# Mutating a minibinder against a Nocardioides TlpA protein

The target, a TlpA disulfide reductase family protein from Nocardioides: MRVLPDLSLRCLTSQEEVRLRDLGGRAMVVNLWATWCGPCRAEMPMLQAAHDDLGGQVAFLGVGTKDPSTVAGPFLEEVGVRYPQVVDPAAELLRATQVPGLPVTLFLAPDGEIVDQHIGRLDRDTLDELVAKILEDAASRH

The starting design, a 73-residue minibinder: MTGNEVHREFRRAYDEFEALVRAHGLREPWRHPEARRVLLRLKELMRQLREHGFEHDRGNPDDSLLFRSVDRL

Folding the sequences together gives this model.
Amino acid sequence: MRVLPDLSLRCLTSQEEVRLRDLGGRAMVVNLWATWCGPCRAEMPMLQAAHDDLGGQVAFLGVGTKDPSTVAGPFLEEVGVRYPQVVDPAAELLRATQVPGLPVTLFLAPDGEIVDQHIGRLDRDTLDELVAKILEDAASRH
Amino acid sequence: MTGNEVHREFRRAYDEFEALVRAHGLREPWRHPEARRVLLRLKELMRQLREHGFEHDRGNPDDSLLFRSVDRL
């Protein structure tokens, strides 16, 4: 059974830290990205649009991999992504996935369990299917 | 194959590569026949991952031997 590692990552826009094991309460999409990743840049505007369409049903979290905030911030502005972000300067989350690159998108049930993982660029239809799956899975668990 | 299925095969092949490196003390795996065969498989799987809109983290030191070895093929 897959769960997020016991890591605390700093919020991009504040000094606050997020303990990854404390994420929960809503179904969640966690997107790992980096500024050097072309496929990440290609998908992220769609992720923002889906975030806007889904309203409060699903939380979105971005994880900026290895990039310093001085580079990550302008990149997010350029792609138009505004949902919450944390920074992972040592790529600890990416290492935990054992995936040798990006993007990686994790789909979490409200209890914090990783229900699904997507490796590579997402399109909107695939994102919608995976989100529906985590919402359906959440309903089954009561 | 989906990106997830390609990645699963990549992990399997990568584990085999690391086992060969360890078993034979390989410094230049691309010169060893069995390791070279696995490296050729890994190179193809990396290509398939890129077709799924994926970019390898070539700056990860944990994978330095893999990337150097594939580059020598």

Let us begin with the site. A target loop ran from Gln98 through Val99, Pro100 and Gly101 to Leu102 and Pro103. Around it lay Trp36 to Pro39, Lys66, Arg95, and a strand carrying Gln117 and Ile119 toward Gly120 and Arg121. The binder met this surface with its first helix, the end of its second helix and the loop that followed.

Every structure and every change in binding here was predicted, and none was measured. Each round was compared with the parent sequence, meaning the best design up to that point.

## Round 1: p.Glu55Leu

The first mutation, p.Glu55Leu, was far inferior by the score. In the binder's loop, Glu55 had rested against target Trp36 and Pro39 and hydrogen-bonded to the backbones of Gly38 and Leu102. With leucine, the binder could not be placed reliably, so we could only suspect that a wholly nonpolar side chain suited this spot poorly.

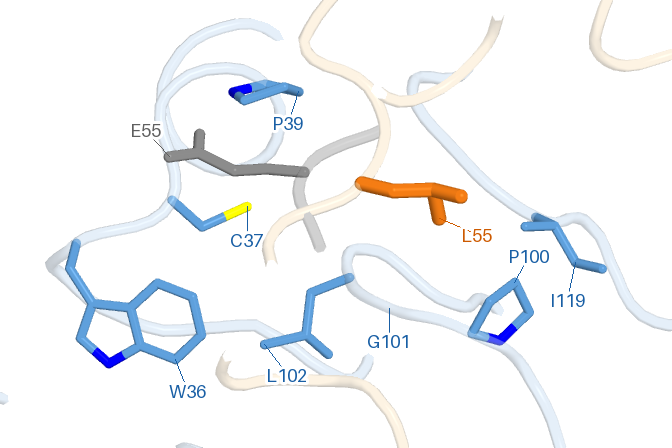
Here p.Glu55Leu is shown near target Trp36, Pro39 and Leu102, with the old side chain gray, the new one orange and target residues blue. Dashes in these pictures mark polar contacts in a single prediction; only those that persist from model to model count as bonds in the text.

## Round 2: p.Phe54Asp/p.Asp57Ala

The loop pair p.Phe54Asp/p.Asp57Ala also scored as far inferior. Binder Phe54 had covered target Val99 to Leu102, Ile119 and Gly120, while binder Asp57 had formed a salt bridge with target Lys66. No dependable arrangement emerged afterward. Charge on a nonpolar patch, the missing salt bridge, or both could have been responsible.

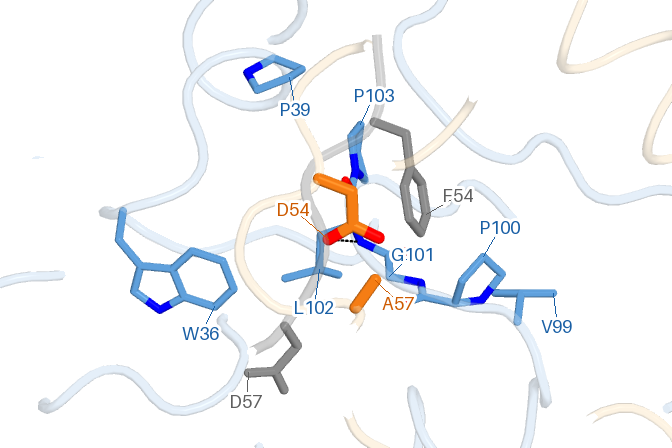
The p.Phe54Asp/p.Asp57Ala pair is shown with target Trp36, Pro39 and Val99 to Pro103.

## Round 3: p.Glu55Thr

With p.Glu55Thr, the score was essentially unchanged, and the parent sequence stayed. Threonine touched target Trp36 and Cys37 and kept the main-chain bond to Leu102, though not the bond to Gly38. Glutamate's charge therefore seemed dispensable, with a small polar residue serving where leucine had not.

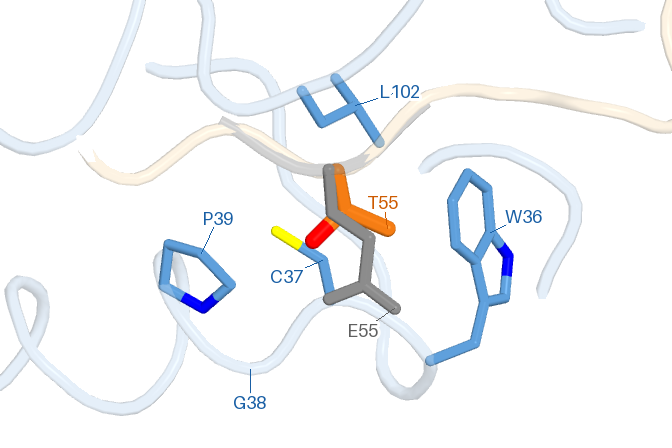
Target Trp36 to Pro39 and Leu102 surround p.Glu55Thr.

## Round 4: p.His56Met

Next door, p.His56Met came out about level and was not retained. Both histidine and methionine leaned on target Pro100, suggesting that this contact did not require a ring.

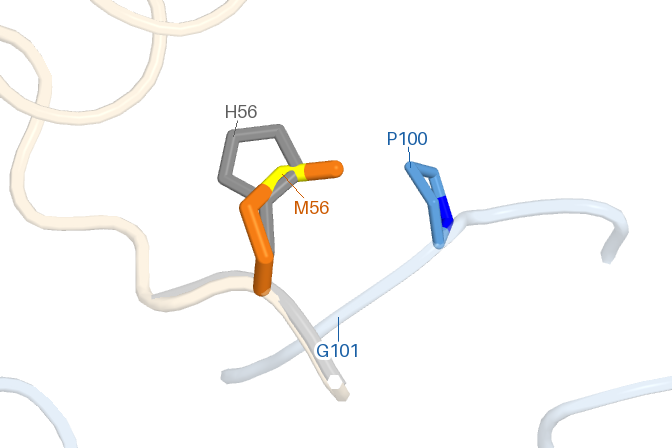
This view shows p.His56Met beside target Pro100 and Gly101.

## Round 5: p.Asn4Gln/p.His56Phe

By the score, p.Asn4Gln/p.His56Phe was far inferior. In the binder's first helix, Asn4 had hydrogen-bonded to the backbone of target Gln117 and Ile119, whereas the longer glutamine found no lasting partner. The new phenylalanine touched target Pro100 and Gly101, and the binder sat differently. The amide's reach may have mattered, but either mutation could have caused the shift.

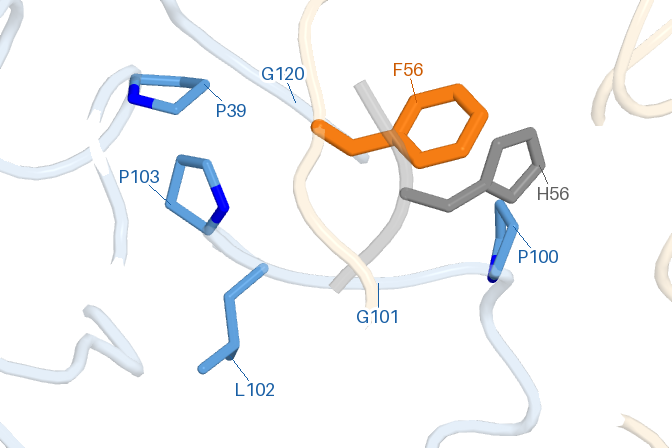
With the old binder laid onto the new pose, p.His56Phe is shown near target Pro100 and Gly101.

## Round 6: p.Asn4Phe/p.Asp62Leu

The combination p.Asn4Phe/p.Asp62Leu proved far inferior too. Phenylalanine could not replace asparagine's hydrogen bonds and made no stable contact. In the binder's loop, Leu62 still touched target Arg95, but without aspartate's salt bridge. Binder His7 also lost its bond to target Gln98, leaving several polar losses as possible causes.

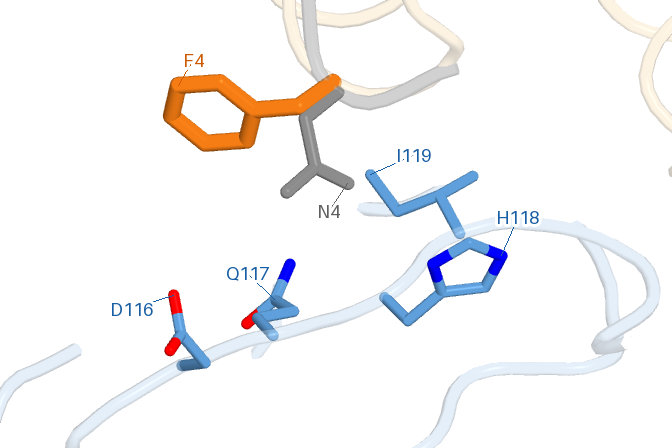
Target Asp116 to Ile119 are drawn alongside p.Asn4Phe.

## Round 7: p.His7Phe/p.Phe54Val

The design carrying p.His7Phe/p.Phe54Val was superior by the score and became the parent sequence. Binder His7 had touched target Val99 and Ile119 and bonded to the Gln98 backbone. Phenylalanine gave up that bond but lay against all three and Pro100. Meanwhile, the smaller binder Val54 reached only target Gly101 and Ile119.

Elsewhere, binder Arg11 met target Gln98, and binder Leu49 gained contact with target Pro100 as binder His56 lost it. Nonpolar packing may have been better shared out, although neither mutation could be credited alone.

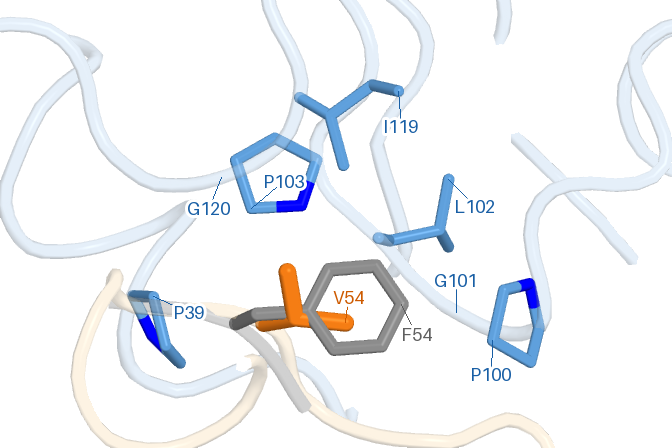
The p.Phe54Val mutation appears among target Pro100 to Pro103, Ile119 and Gly120.

## Round 8: p.Asp63Tyr

On that background, p.Asp63Tyr scored as superior and was carried forward. The aspartate in the binder's loop had had no regular partner on the target. Tyrosine lay against target Gln98 and Pro100 and hydrogen-bonded to the Gln98 backbone, while binder Pro61 came to touch target Arg95. A ring tipped with a hydroxyl plausibly suited this mix of nonpolar surface and exposed backbone.

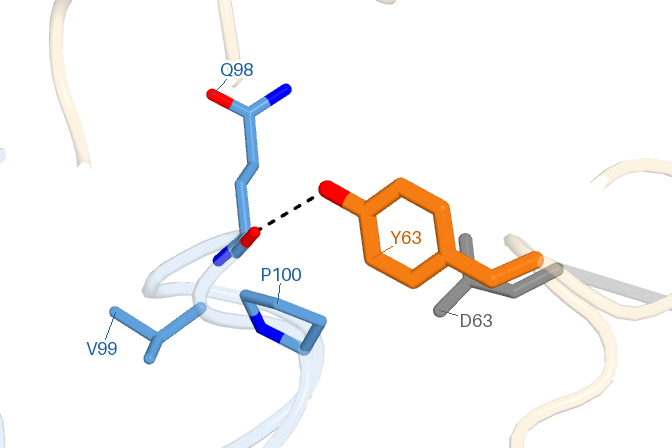
Here p.Asp63Tyr is drawn with target Gln98, Val99 and Pro100.

## Round 9: p.Arg11Phe/p.Tyr63Trp

Then came p.Arg11Phe/p.Tyr63Trp, which was inferior by the score. Binder position 11 still touched target Gln98, and tryptophan still covered Gln98 and Pro100, but tyrosine's hydrogen bond was gone. Binder Leu49 and Pro61 lost their contacts, and Glu55 its bond to target Gly38. Aromatic bulk alone was apparently not enough, though the two mutations were not separated.

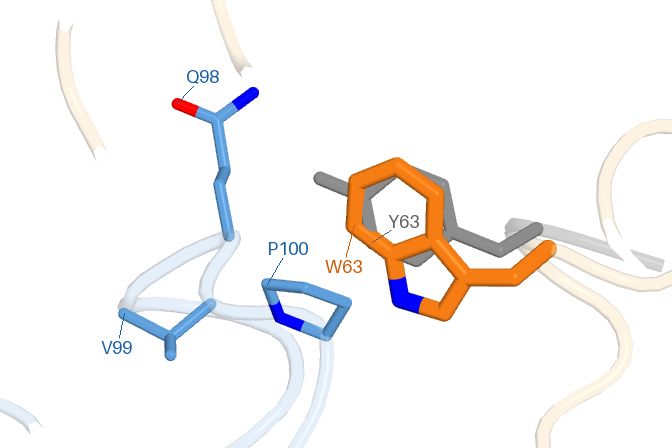
Target Gln98 to Pro100 are shown next to p.Tyr63Trp.

## Round 10: p.Phe10Ile/p.Leu49Thr

An inferior score followed p.Phe10Ile/p.Leu49Thr. From the binder's first and second helices, Phe10 and Leu49 had both reached target Pro100, and neither smaller replacement kept a steady hold on the target. Uncovering that proline was a likely cost.

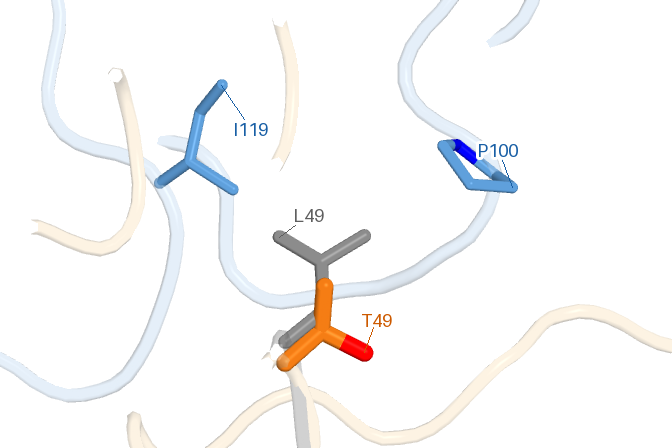
This close-up shows p.Leu49Thr with target Pro100 and Ile119.

## Round 11: p.Ser64Arg

In the binder's third helix, p.Ser64Arg made little difference to the score and was not kept. Neither serine nor arginine consistently engaged the target, so the added charge presumably had little to act on.

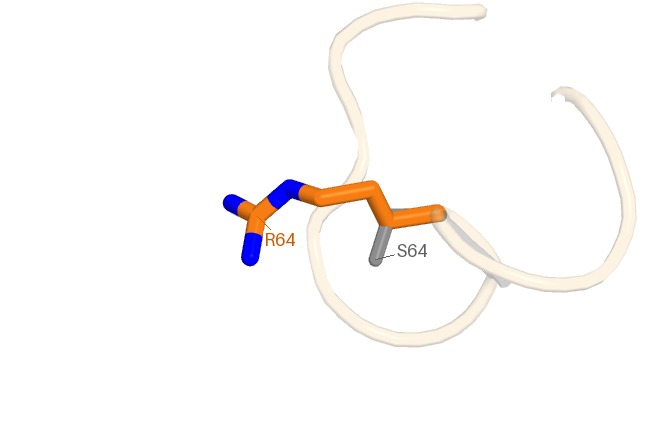
The p.Ser64Arg mutation is shown with no target residue near enough to draw.

## Round 12: p.Gly53Trp/p.Phe67Ala

The score placed p.Gly53Trp/p.Phe67Ala as inferior to the parent sequence. In the binder's loop, tryptophan kept glycine's main-chain bond to target Arg121 and added packing there and on Pro39. In the third helix, alanine gave up a glancing contact with target Pro100.

Binder His56 and Arg58 gained contacts, but binder His52, Glu55 and Asp57 lost theirs with target Arg121, Gly38 and Trp36, respectively. The new contacts perhaps failed to repay the disturbance along the loop.

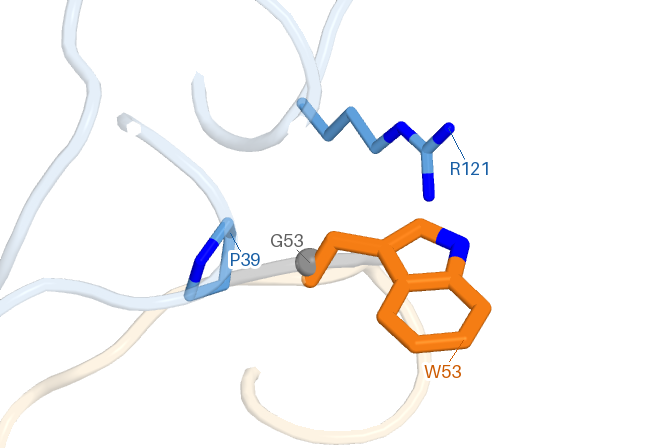
Target Pro39 and Arg121 accompany p.Gly53Trp.

## Round 13: p.Gly53Tyr/p.Asp62Glu

With p.Gly53Tyr/p.Asp62Glu, the design was far inferior by the score. Tyrosine merely preserved the main-chain bond to target Arg121. Glutamate kept aspartate's charge but lost the salt bridge, only grazing target Arg95 and Gln98. The acid's length may have mattered, as may glycine's backbone freedom.

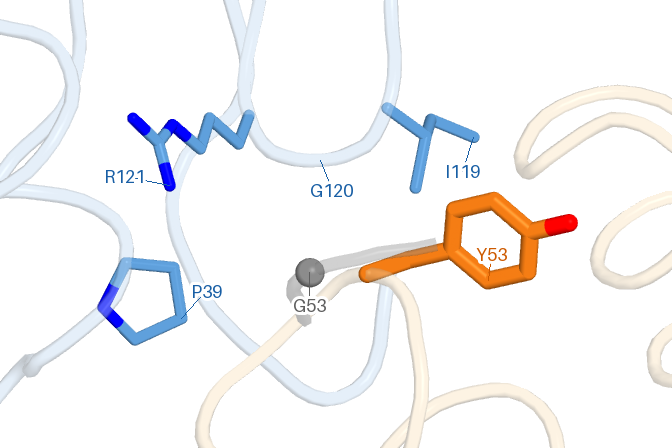
Here p.Gly53Tyr appears with target Pro39 and Ile119 to Arg121.

## Round 14: p.Tyr63Ser

Taken alone, p.Tyr63Ser scored as inferior. Serine kept none of tyrosine's contacts with target Gln98 and Pro100, and binder Pro61 parted from target Arg95. A hydroxyl seemed of little use without the ring to carry it to the surface.

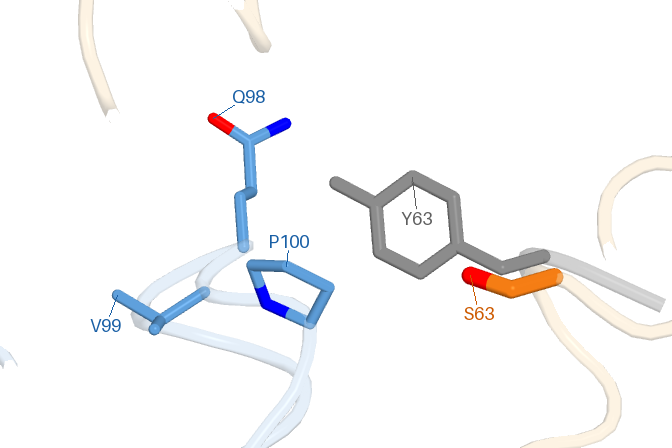
The view covers p.Tyr63Ser and target Gln98 to Pro100.

## Round 15: p.Gly53Tyr/p.Tyr63His

Pairing the mutations p.Gly53Tyr/p.Tyr63His gave a far inferior score. This time binder Tyr53 lay against target Pro39 and Arg121 without the main-chain bond. Binder His63 retained target Pro100 but lost Gln98, and binder Glu55 lost its bond to target Gly38. Losses at both ends of the loop may have added up.

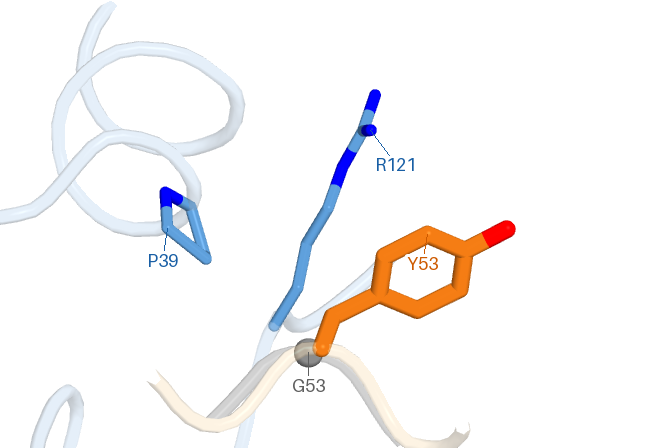
Target Pro39 and Arg121 are drawn beside p.Gly53Tyr.

## Round 16: p.Asn4His/p.Phe7Ile

Back in the binder's first helix, p.Asn4His/p.Phe7Ile was inferior by the score. Histidine bonded to the backbone of target Gln117 but not Ile119. Isoleucine held target Val99 and Ile119 while missing Gln98 and Pro100. Each did only part of its predecessor's job, which probably explained the decline.

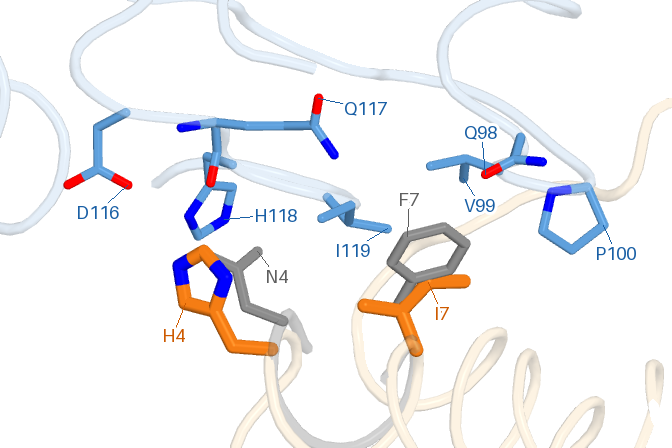
The p.Asn4His/p.Phe7Ile pair is shown with target Gln98 to Pro100 and Asp116 to Ile119.

## Round 17: p.Val54Leu

The loop mutation p.Val54Leu scored on a par with the parent sequence and was not adopted. Valine had touched target Gly101 and Ile119, whereas leucine spread over Val99 to Leu102 and Gly120. However, binder Asn4 lost its bond to target Ile119, and binder Leu49 left target Pro100, so gains and losses may have cancelled.

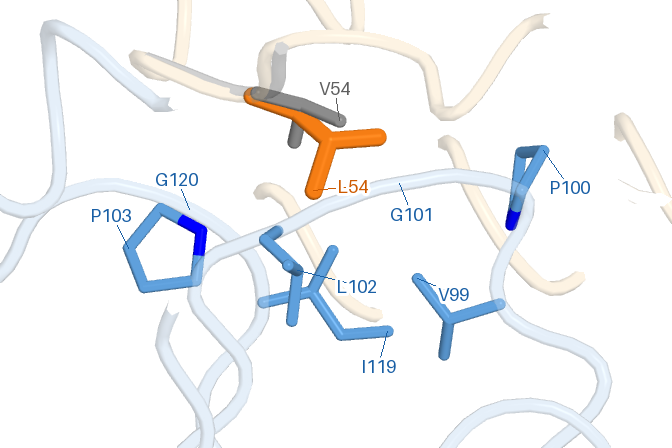
Here p.Val54Leu sits among target Val99 to Pro103, Ile119 and Gly120.

## The final design: p.His7Phe/p.Phe54Val/p.Asp63Tyr

The best design overall came from round 8, and by the score it was far superior to the start, with a confidently predicted interface.

Its sequence: MTGNEVFREFRRAYDEFEALVRAHGLREPWRHPEARRVLLRLKELMRQLREHGVEHDRGNPDYSLLFRSVDRL

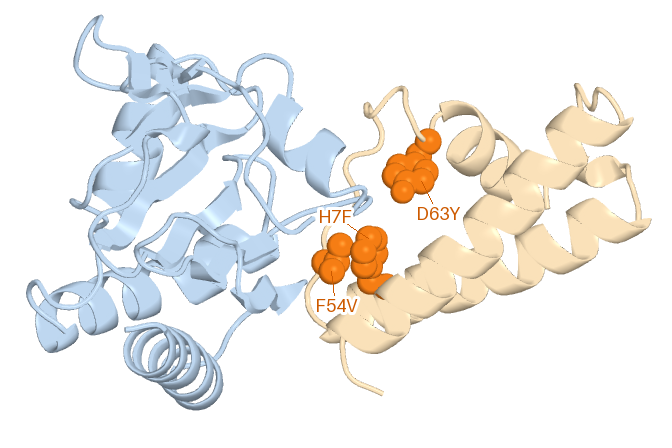
The whole final complex is shown with the target pale blue, the binder pale orange and the side chains of p.His7Phe/p.Phe54Val/p.Asp63Tyr as orange spheres.

So what did this target want from a binder? The predictions favored nonpolar cover over target Val99 to Gly101 and Ile119, supplied by binder Phe7, Phe10, Leu49 and either valine or leucine at 54. The clearest single preference was tyrosine at binder position 63, combining ring packing with a hydrogen bond to the target Gln98 backbone.

Around that center, they favored precisely placed polar groups: binder Asn4 against the target strand, binder Asp57 and Asp62 opposite target Lys66 and Arg95, and glutamate or threonine at binder position 55. They also favored keeping binder Gly53, within a stretch whose main chain bonded to target Arg121, Leu102 and Pro100.

In the binder, the predictions argued against leucine at 55 and serine at 63. Less certainly, because these mutations came in pairs, they argued against charge at 54, bulky rings at 53, smaller side chains at 7, 10 and 49, and replacing Asn4, Asp57 or Asp62.